# Mutating a minibinder against ribonuclease VapC

The starting design is a 70-residue minibinder that lays two helices against a largely helical surface of its target, ribonuclease VapC.

Starting design: MTREELERRLAELKPRLVVAAARVREGERQREYERRHGLPGSPGRRQRTRDMAAYMEALDAVMAIERLLA

Target sequence: MLLLDVNVLIYANRLDAVRHEDYRRWVLGVVGGDEPYAVSDFVINGYLRIVTDRRIYKNPTKLEEALLFADGIRNQEHAVVINPGGRHWSIFNDLCRQADAKGKLVPDAYLAALAIEHRCEFISTDRDFGRFPGLRWRRPLG

Structure prediction before any mutation:
Amino acid sequence: MLLLDVNVLIYANRLDAVRHEDYRRWVLGVVGGDEPYAVSDFVINGYLRIVTDRRIYKNPTKLEEALLFADGIRNQEHAVVINPGGRHWSIFNDLCRQADAKGKLVPDAYLAALAIEHRCEFISTDRDFGRFPGLRWRRPLG
Amino acid sequence: MTREELERRLAELKPRLVVAAARVREGERQREYERRHGLPGSPGRRQRTRDMAAYMEALDAVMAIERLLA
């Protein structure tokens, strides 16, 4: 089961993202496919914060449009909303120690632990995810 | 394109985005009802996917014009 990172959702939403059309098509392929995919509200939160932020984008995505985009991905029949379970804290702690996850890497370790606990393949453009032992990680477009 | 041409194009595209968004919202309400009542979502699934694709396309078109007007 695939778990999509924040950047994948951002690039599928933002026209001004590099390779936006490729990410849009890729996300639509996942959403329209037959296989389950995982959605984390932690990822959705990060997406919403970034695309609506006028400090990041001169013309940010309007709040209602950002929310509807997230709902459309989250509310598909094959979307599985996942949350930290009983093992997440232990896995997260181990990842932080093994990767020396500080500052901006802490949220990455949180997502990596979530993917490991739920046996997901984590889909992200961020090479930092290669630092986490036991994480199955790949880029969506190669 | 002039500002006037971009504004005219935006006025054509925004109603299409409103319609596409309304279809996505309707599909979301139907899916939420199905979940609450333990009903299968399979009959409406392909329509919800098509509606999401149409919404994303309409959003891209509007955002492209809005970026040029910014």
């Amino acid at each position: 089961m695939l778990l999509l990172d924040v950047n994948v959702l951002i690039y599928a939403n933002r026209l001004d993202a590099v390779r936006h059309e490729d990410y849009r098509r890729w996300v639509l392929g996942v959403v329209g496919g037959d296989e389950p995919y995982a959605v984390s509200d932690f990822v959705i939160n990060g997406y919403l914060r970034i695309v609506t932020d006028r400090r990041i984008y001169k013309n940010p995505t309007k709040l209602e449009e950002a929310l509807l985009f997230a709902d459309g991905i989250r509310n598909q029949e094959h979307a599985v909303v996942i949350n930290p379970g009983g093992r997440h804290w232990s896995i997260f702690n181990d990842l932080c120690r093994q990767a020396d996850a500080k500052g901006k890497l802490v949220p990455d370790a949180y997502l990596a632990a979530l993917a490991i606990e739920h046996r997901c393949e984590f889909i992200s453009t961020d090479r930092d995810f290669g630092r986490f032992p036991g994480l199955r990680w790949r880029r969506p477009l190669g | 394109m002039t500002r006037e041409e971009l504004e005219r194009r935006l006025a054509e595209l925004k109603p299409r985005l409103v319609v596409a968004a309304a279809r996505v919202r309707e599909g979301e309400r139907q899916r939420e009802y199905e979940r609450r009542h333990g009903l299968p979502g399979s009959p409406g699934r392909r329509q919800r996917t098509r509606d999401m694709a149409a919404y994303m396309e309409a959003l891209d078109a509007v955002m492209a014009i809005e970026r040029l007007l910014a």

The binder's second helix makes most of the contacts, running from around target G32, past L28 and F69, to the loop holding R14, L15 and D16. Its first helix lies beside target L68, D71 and N75. Every structure and binding outcome here is computed rather than measured. Each candidate is made from, and compared with, the best design so far, called the reference.

## Candidate 1

Q: Binder R67 rests against target D16. Predict the consequence of R to M at position 67 for target engagement.

A: Stronger engagement is predicted, and this becomes the reference. M67 keeps the D16 contact and, along with binder M63, now touches target L15. A long nonpolar side chain probably suits that leucine.

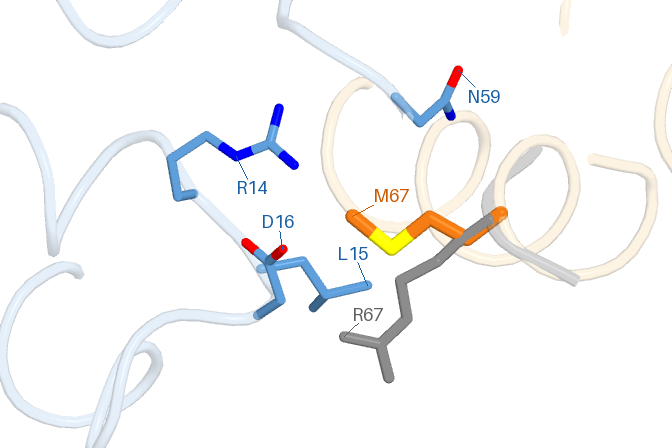
R to M at position 67, with the old side chain gray, the new one orange, and target R14, L15, D16 and N59 blue. The close-ups each come from a single predicted structure, whose polar contacts are dashed; some don't hold up in repeat predictions, and the text doesn't count them.

## Candidate 2

Q: Binder M67 lies against target L15 and D16. Does M to V at position 67 hurt binding?

A: Yes, predicted binding suffers badly, so M67 stays. The variant cannot be placed reliably on the target. Valine may be too short to reach a loop that both methionine and arginine touch.

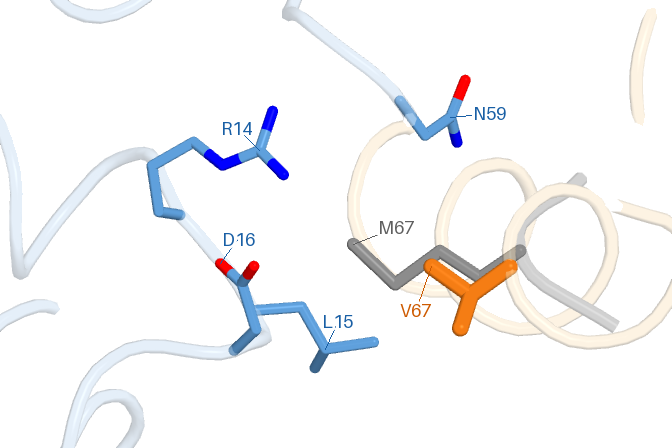
M to V at position 67, beside target L15 and D16.

## Candidate 3

Q: Binder R48 only grazes target Q76. Is binding preserved, improved, or reduced following R to E at position 48?

A: Greatly reduced in the prediction, and the mutation is dropped. E48 also only grazes Q76, while binder R31 gains a hydrogen bond to the backbone of target N75. These contacts do not explain the loss.

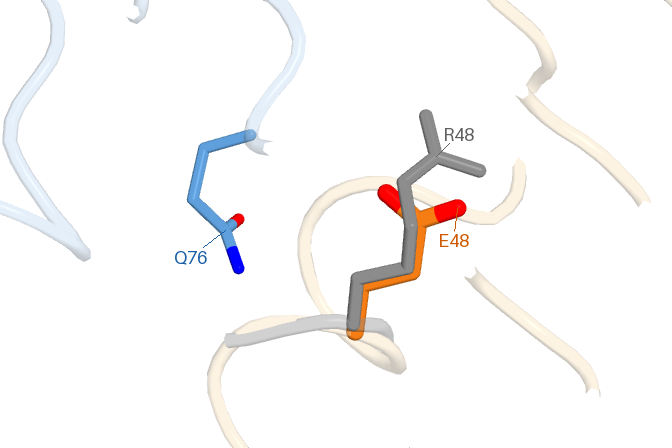
R to E at position 48, near target Q76.

## Candidate 4

Q: Binder D60 touches target L15, hydrogen-bonds to H20 and forms a salt bridge with R24. If you tried D to Y at position 60, what would you anticipate?

A: A steep decline in modelled binding, so D60 stays. No dependable bound arrangement emerges. Tyrosine lacks the charge to pair with R24, and its ring probably crowds the site.

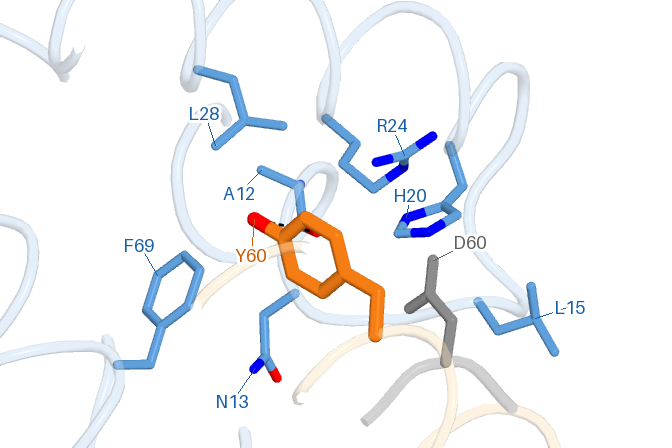
D to Y at position 60, among target L15, H20 and R24.

## Candidate 5

Q: Binder Y55 sits against target L68 and F69 and hydrogen-bonds to the backbone of E65. Predict the consequence of Y to E at position 55.

A: Much weaker engagement is expected, and the reference stands. The binder's placement becomes uncertain. The likely cause is trading an aromatic ring for a negative charge beside nonpolar residues and the acidic E65.

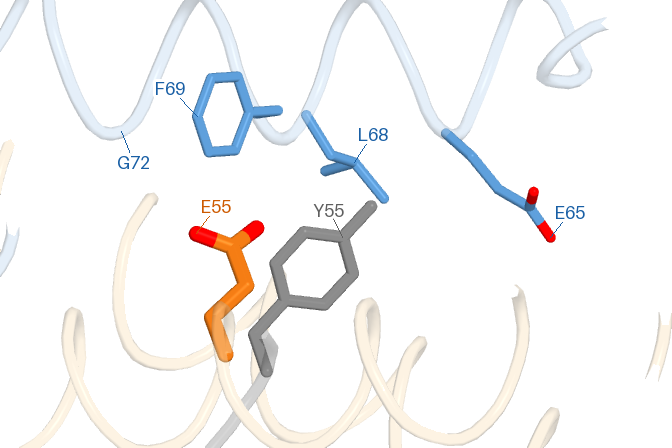
Y to E at position 55, facing target E65, L68 and F69.

## Candidate 6

Q: Binder L59 leans on target E65. Does L to H at position 59 hurt binding?

A: No, it is predicted to be essentially neutral, and L59 stays. H59 keeps the contact and adds a hydrogen bond to E65, while binder M67 loses touch with target L15. The two changes may offset each other.

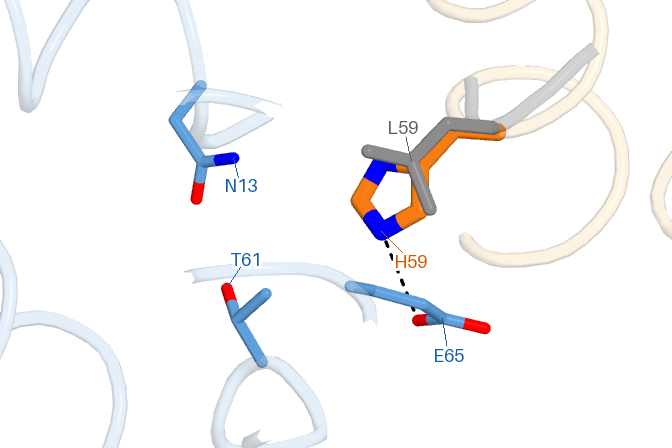
L to H at position 59, with target N13, T61 and E65.

## Candidate 7

Q: Binder Y55 meets target L68 and F69, with a hydrogen bond to the E65 backbone. Is binding preserved, improved, or reduced following Y to F at position 55?

A: Improved, by prediction, and F55 joins the reference. It contacts all three residues without the hydrogen bond, and binder R25 now lies against target E64. The ring appears to be what matters. The hydroxyl may cost more to remove from water than its bond repays.

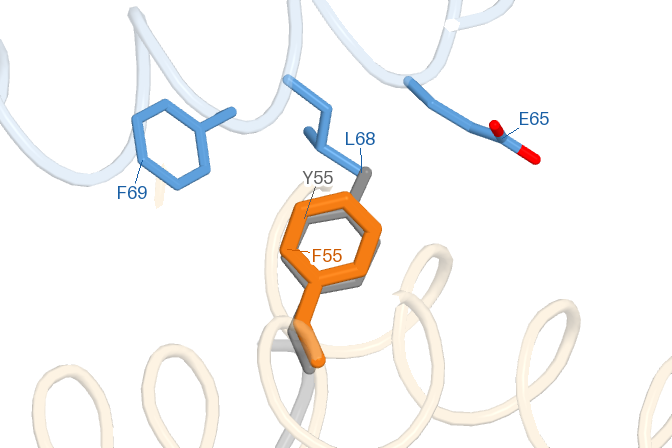
Y to F at position 55, beside target E65, L68 and F69.

## Candidate 8

Q: Binder R25 touches target L68 and forms a salt bridge with E64. If you tried R to E at position 25, what would you anticipate?

A: A decline in computed binding, so R25 stays. E25 retains only the L68 contact. Its negative charge probably repels target E64.

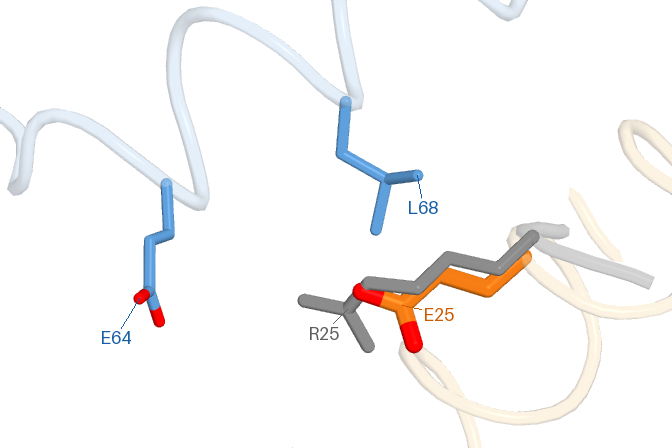
R to E at position 25, near target E64 and L68.

## Candidate 9

Q: Binder R45 forms a salt bridge with target D34, touches E77, and hydrogen-bonds to H78 and the G33 backbone. Predict the consequence of R to S at position 45.

A: Little change in engagement is expected, and the reference stands. S45 merely brushes E77, but binder T49 gains hydrogen bonds to target Q76, and binder M52 reaches target I73. These may compensate, or the arginine's bonds may be worth less than they appear.

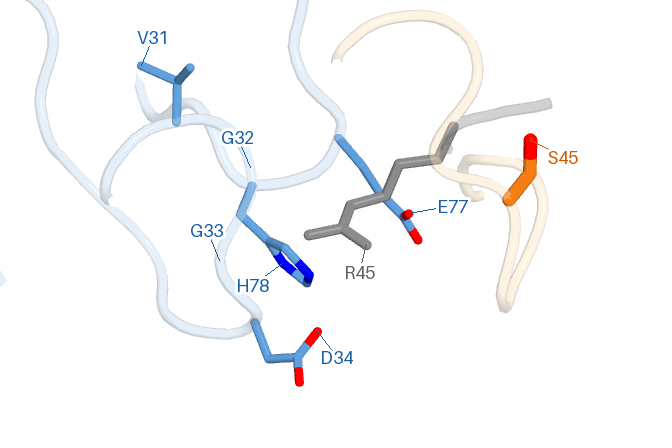
R to S at position 45, with target G33, D34, E77 and H78.

## Candidate 10

Q: Binder M56 nestles among target R24, L28 and F69. Does M to Q at position 56 hurt binding?

A: Yes, predicted binding suffers severely, and M56 stays. The modelled complex is too uncertain to yield contacts. Glutamine is similar in length to methionine, so its polar amide is the likely problem in this largely hydrophobic patch.

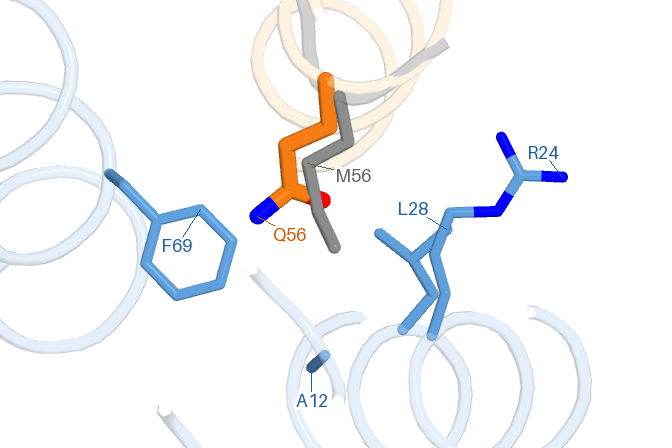
M to Q at position 56, laid onto the reference's pose beside target R24, L28 and F69.

## Candidate 11

Q: Binder F55 presses against target E65, L68 and F69. Is binding preserved, improved, or reduced following F to V at position 55?

A: Sharply reduced in the model, so F55 stays. V55 makes no consistent target contact, and target L68 now meets binder L17 and A21 instead of V24. Valine is nonpolar but seems too small to replace the ring, which may let the binder shift.

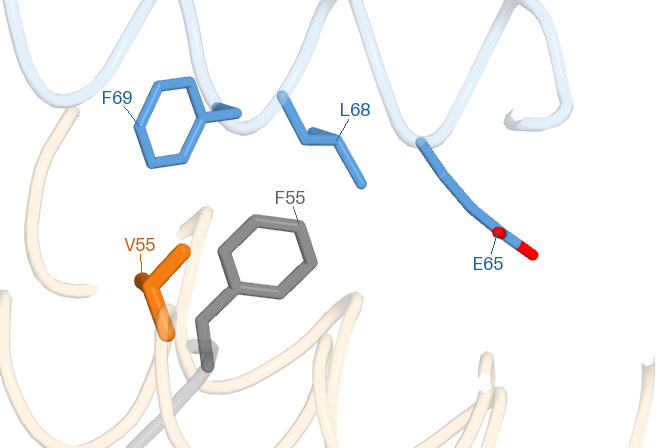
F to V at position 55, with target E65, L68 and F69.

## Candidate 12

Q: Binder M56 contacts target R24, L28 and F69. If you tried M to E at position 56, what would you anticipate?

A: A large predicted decline, and the mutation is dropped. The binder finds no convincing position on the target. Burying a charge beside L28 and F69 probably costs more than any pairing with R24 could return.

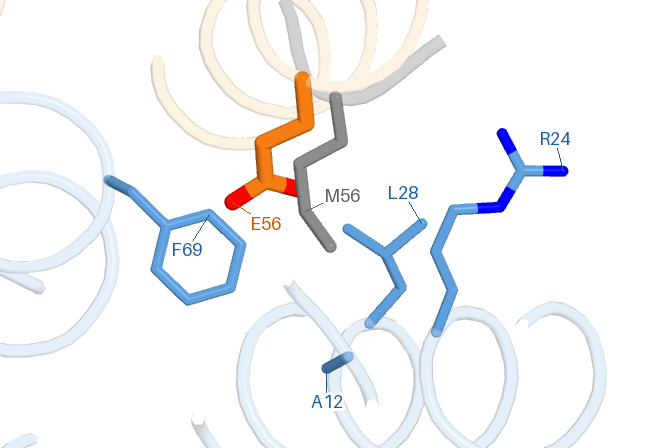
M to E at position 56, laid onto the reference's pose near target R24, L28 and F69.

## Candidate 13

Q: Binder R25 pairs with the charge of target E64 and rests on L68. Predict the consequence of R to Q at position 25.

A: Predicted engagement is about the same, and R25 stays. Q25 keeps the L68 contact without the salt bridge. This suggests that glutamate's penalty here comes from its negative charge, and that the bridge itself is dispensable.

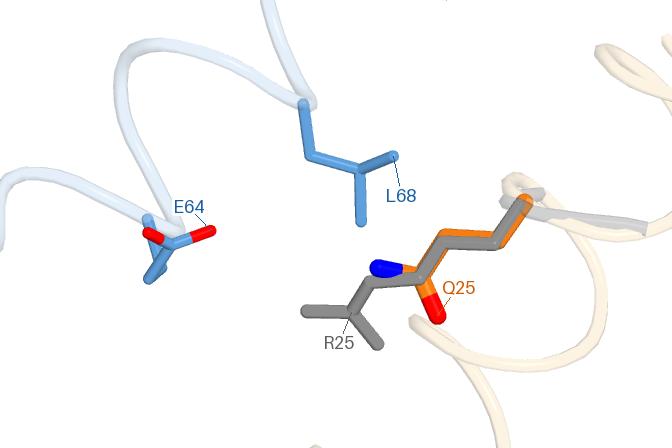
R to Q at position 25, beside target E64 and L68.

## Candidate 14

Q: Binder E28 lies against target D71, which is also acidic. Does E to V at position 28 hurt binding?

A: No, it is predicted to help, and V28 joins the reference. It touches target D71 and N75. Removing the repulsion while keeping contact probably explains the gain, which comes even though binder R25 loses its salt bridge to target E64.

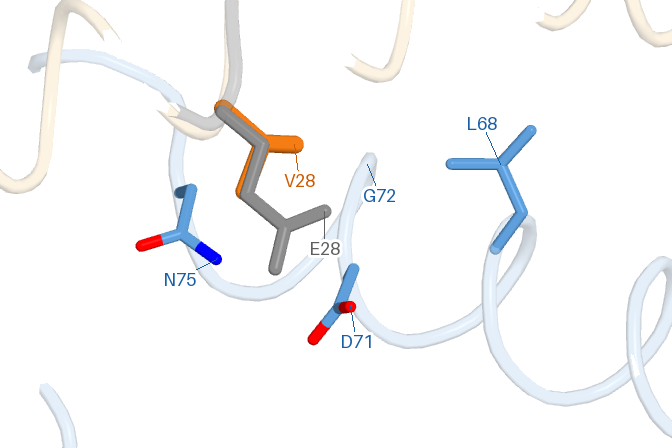
E to V at position 28, facing target D71, G72 and N75.

## Candidate 15

Q: Binder L59 touches target E65. Is binding preserved, improved, or reduced following L to V at position 59?

A: Preserved in the prediction, and L59 stays. V59 still meets E65, with minor contact changes elsewhere. Since histidine is also tolerated, this position seems undemanding.

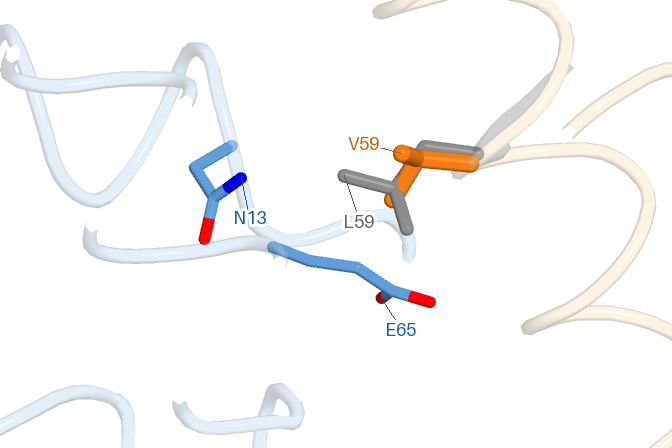
L to V at position 59, near target N13 and E65.

## Candidate 16

Q: Binder E32 makes only glancing contact with target N75. If you tried E to L at position 32, what would you anticipate?

A: Essentially no change in modelled binding, and the reference stands. L32 is just as marginal to N75, so the position probably lies too far out for this mutation to matter.

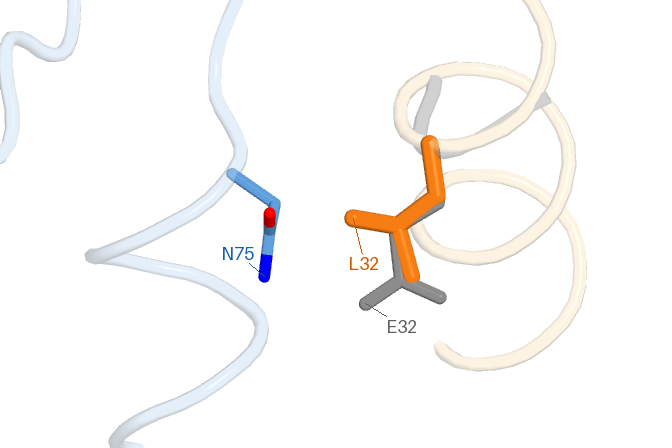
E to L at position 32, near target N75.

## Candidate 17

Q: Binder M56 sits among target R24, L28 and F69. Predict the consequence of M to L at position 56.

A: Weaker engagement is expected, so M56 stays. L56 touches the same residues, so the contacts alone do not explain the loss. Its nonpolar character probably makes it less damaging than glutamine or glutamate, but its branched shape may fit less well than flexible methionine.

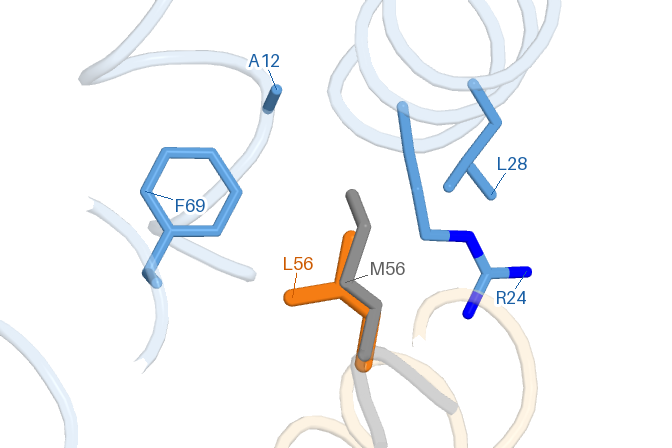
M to L at position 56, among target A12, R24, L28 and F69.

## Candidate 18

Q: Binder A70, just beyond the second helix, hardly reaches target K58. Does A to L at position 70 hurt binding?

A: No, the computed effect is essentially neutral, and A70 stays. L70 settles against target K58 and N59, but contacts between a chain end and a loop may be too mobile to add much.

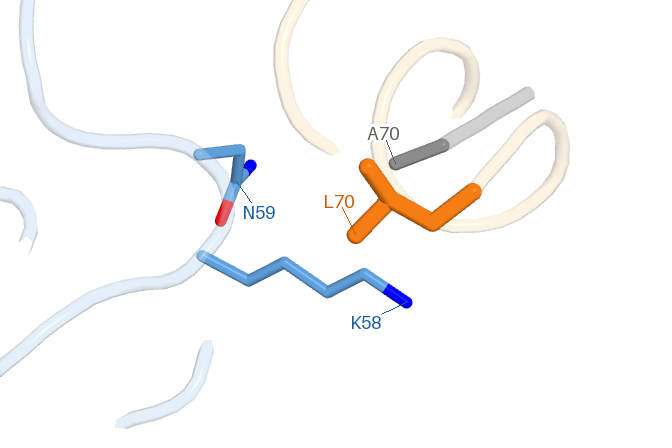
A to L at position 70, beside target K58 and N59.

## Candidate 19

Q: Binder T49 rests on target G32. Is binding preserved, improved, or reduced following T to I at position 49?

A: Improved in the prediction, and I49 joins the reference. It contacts target V31, G32 and Q76, probably filling the space better with its larger nonpolar side chain. Binder E57 also gains a salt bridge to target R24, while binder R45 switches its bridge from target D34 to E77.

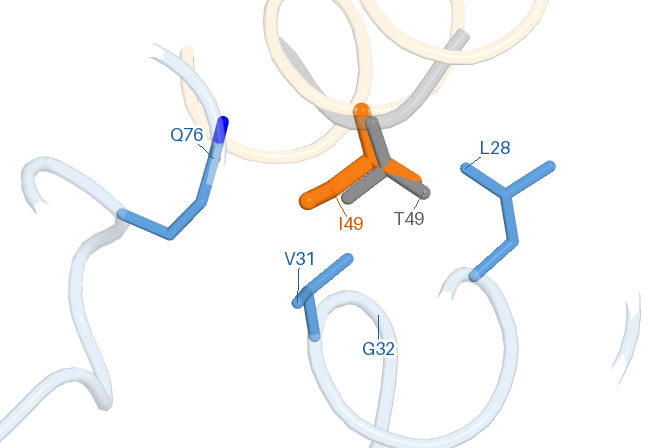
T to I at position 49, with target L28, V31, G32 and Q76.

## What this target wants from a binder

Candidate 19 is the best overall, with a confidently modelled interface and far better predicted binding than the start. It carries R to M at position 67, Y to F at position 55, E to V at position 28, and T to I at position 49.

Final design: MTREELERRLAELKPRLVVAAARVREGVRQREYERRHGLPGSPGRRQRIRDMAAFMEALDAVMAIEMLLA

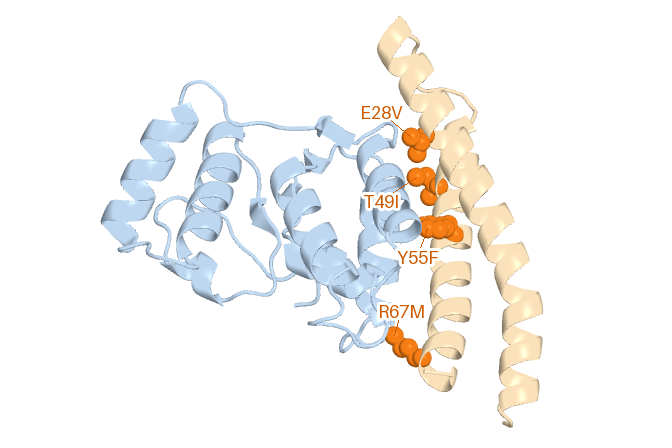
The whole final complex, with the target pale blue, the binder pale orange, and side chains that differ from the start as orange spheres.

The predictions favor a nonpolar face along the binder's second helix: isoleucine at 49 against target V31 and G32, phenylalanine at 55 against L68 and F69, methionine at 56 against L28 and F69, and methionine at 67 reaching L15. They also favor keeping binder D60 paired with target H20 and R24, and placing an uncharged valine at 28 beside target D71.

Binder positions 32, 45, 59 and 70 tolerate the mutations tried, and 25 accepts glutamine, all without predicted gain. The predictions disfavor short valines at 55 and 67, polar or branched replacements at 56, a bulky ring at 60, and glutamate at 25, 28, 48, 55 or 56.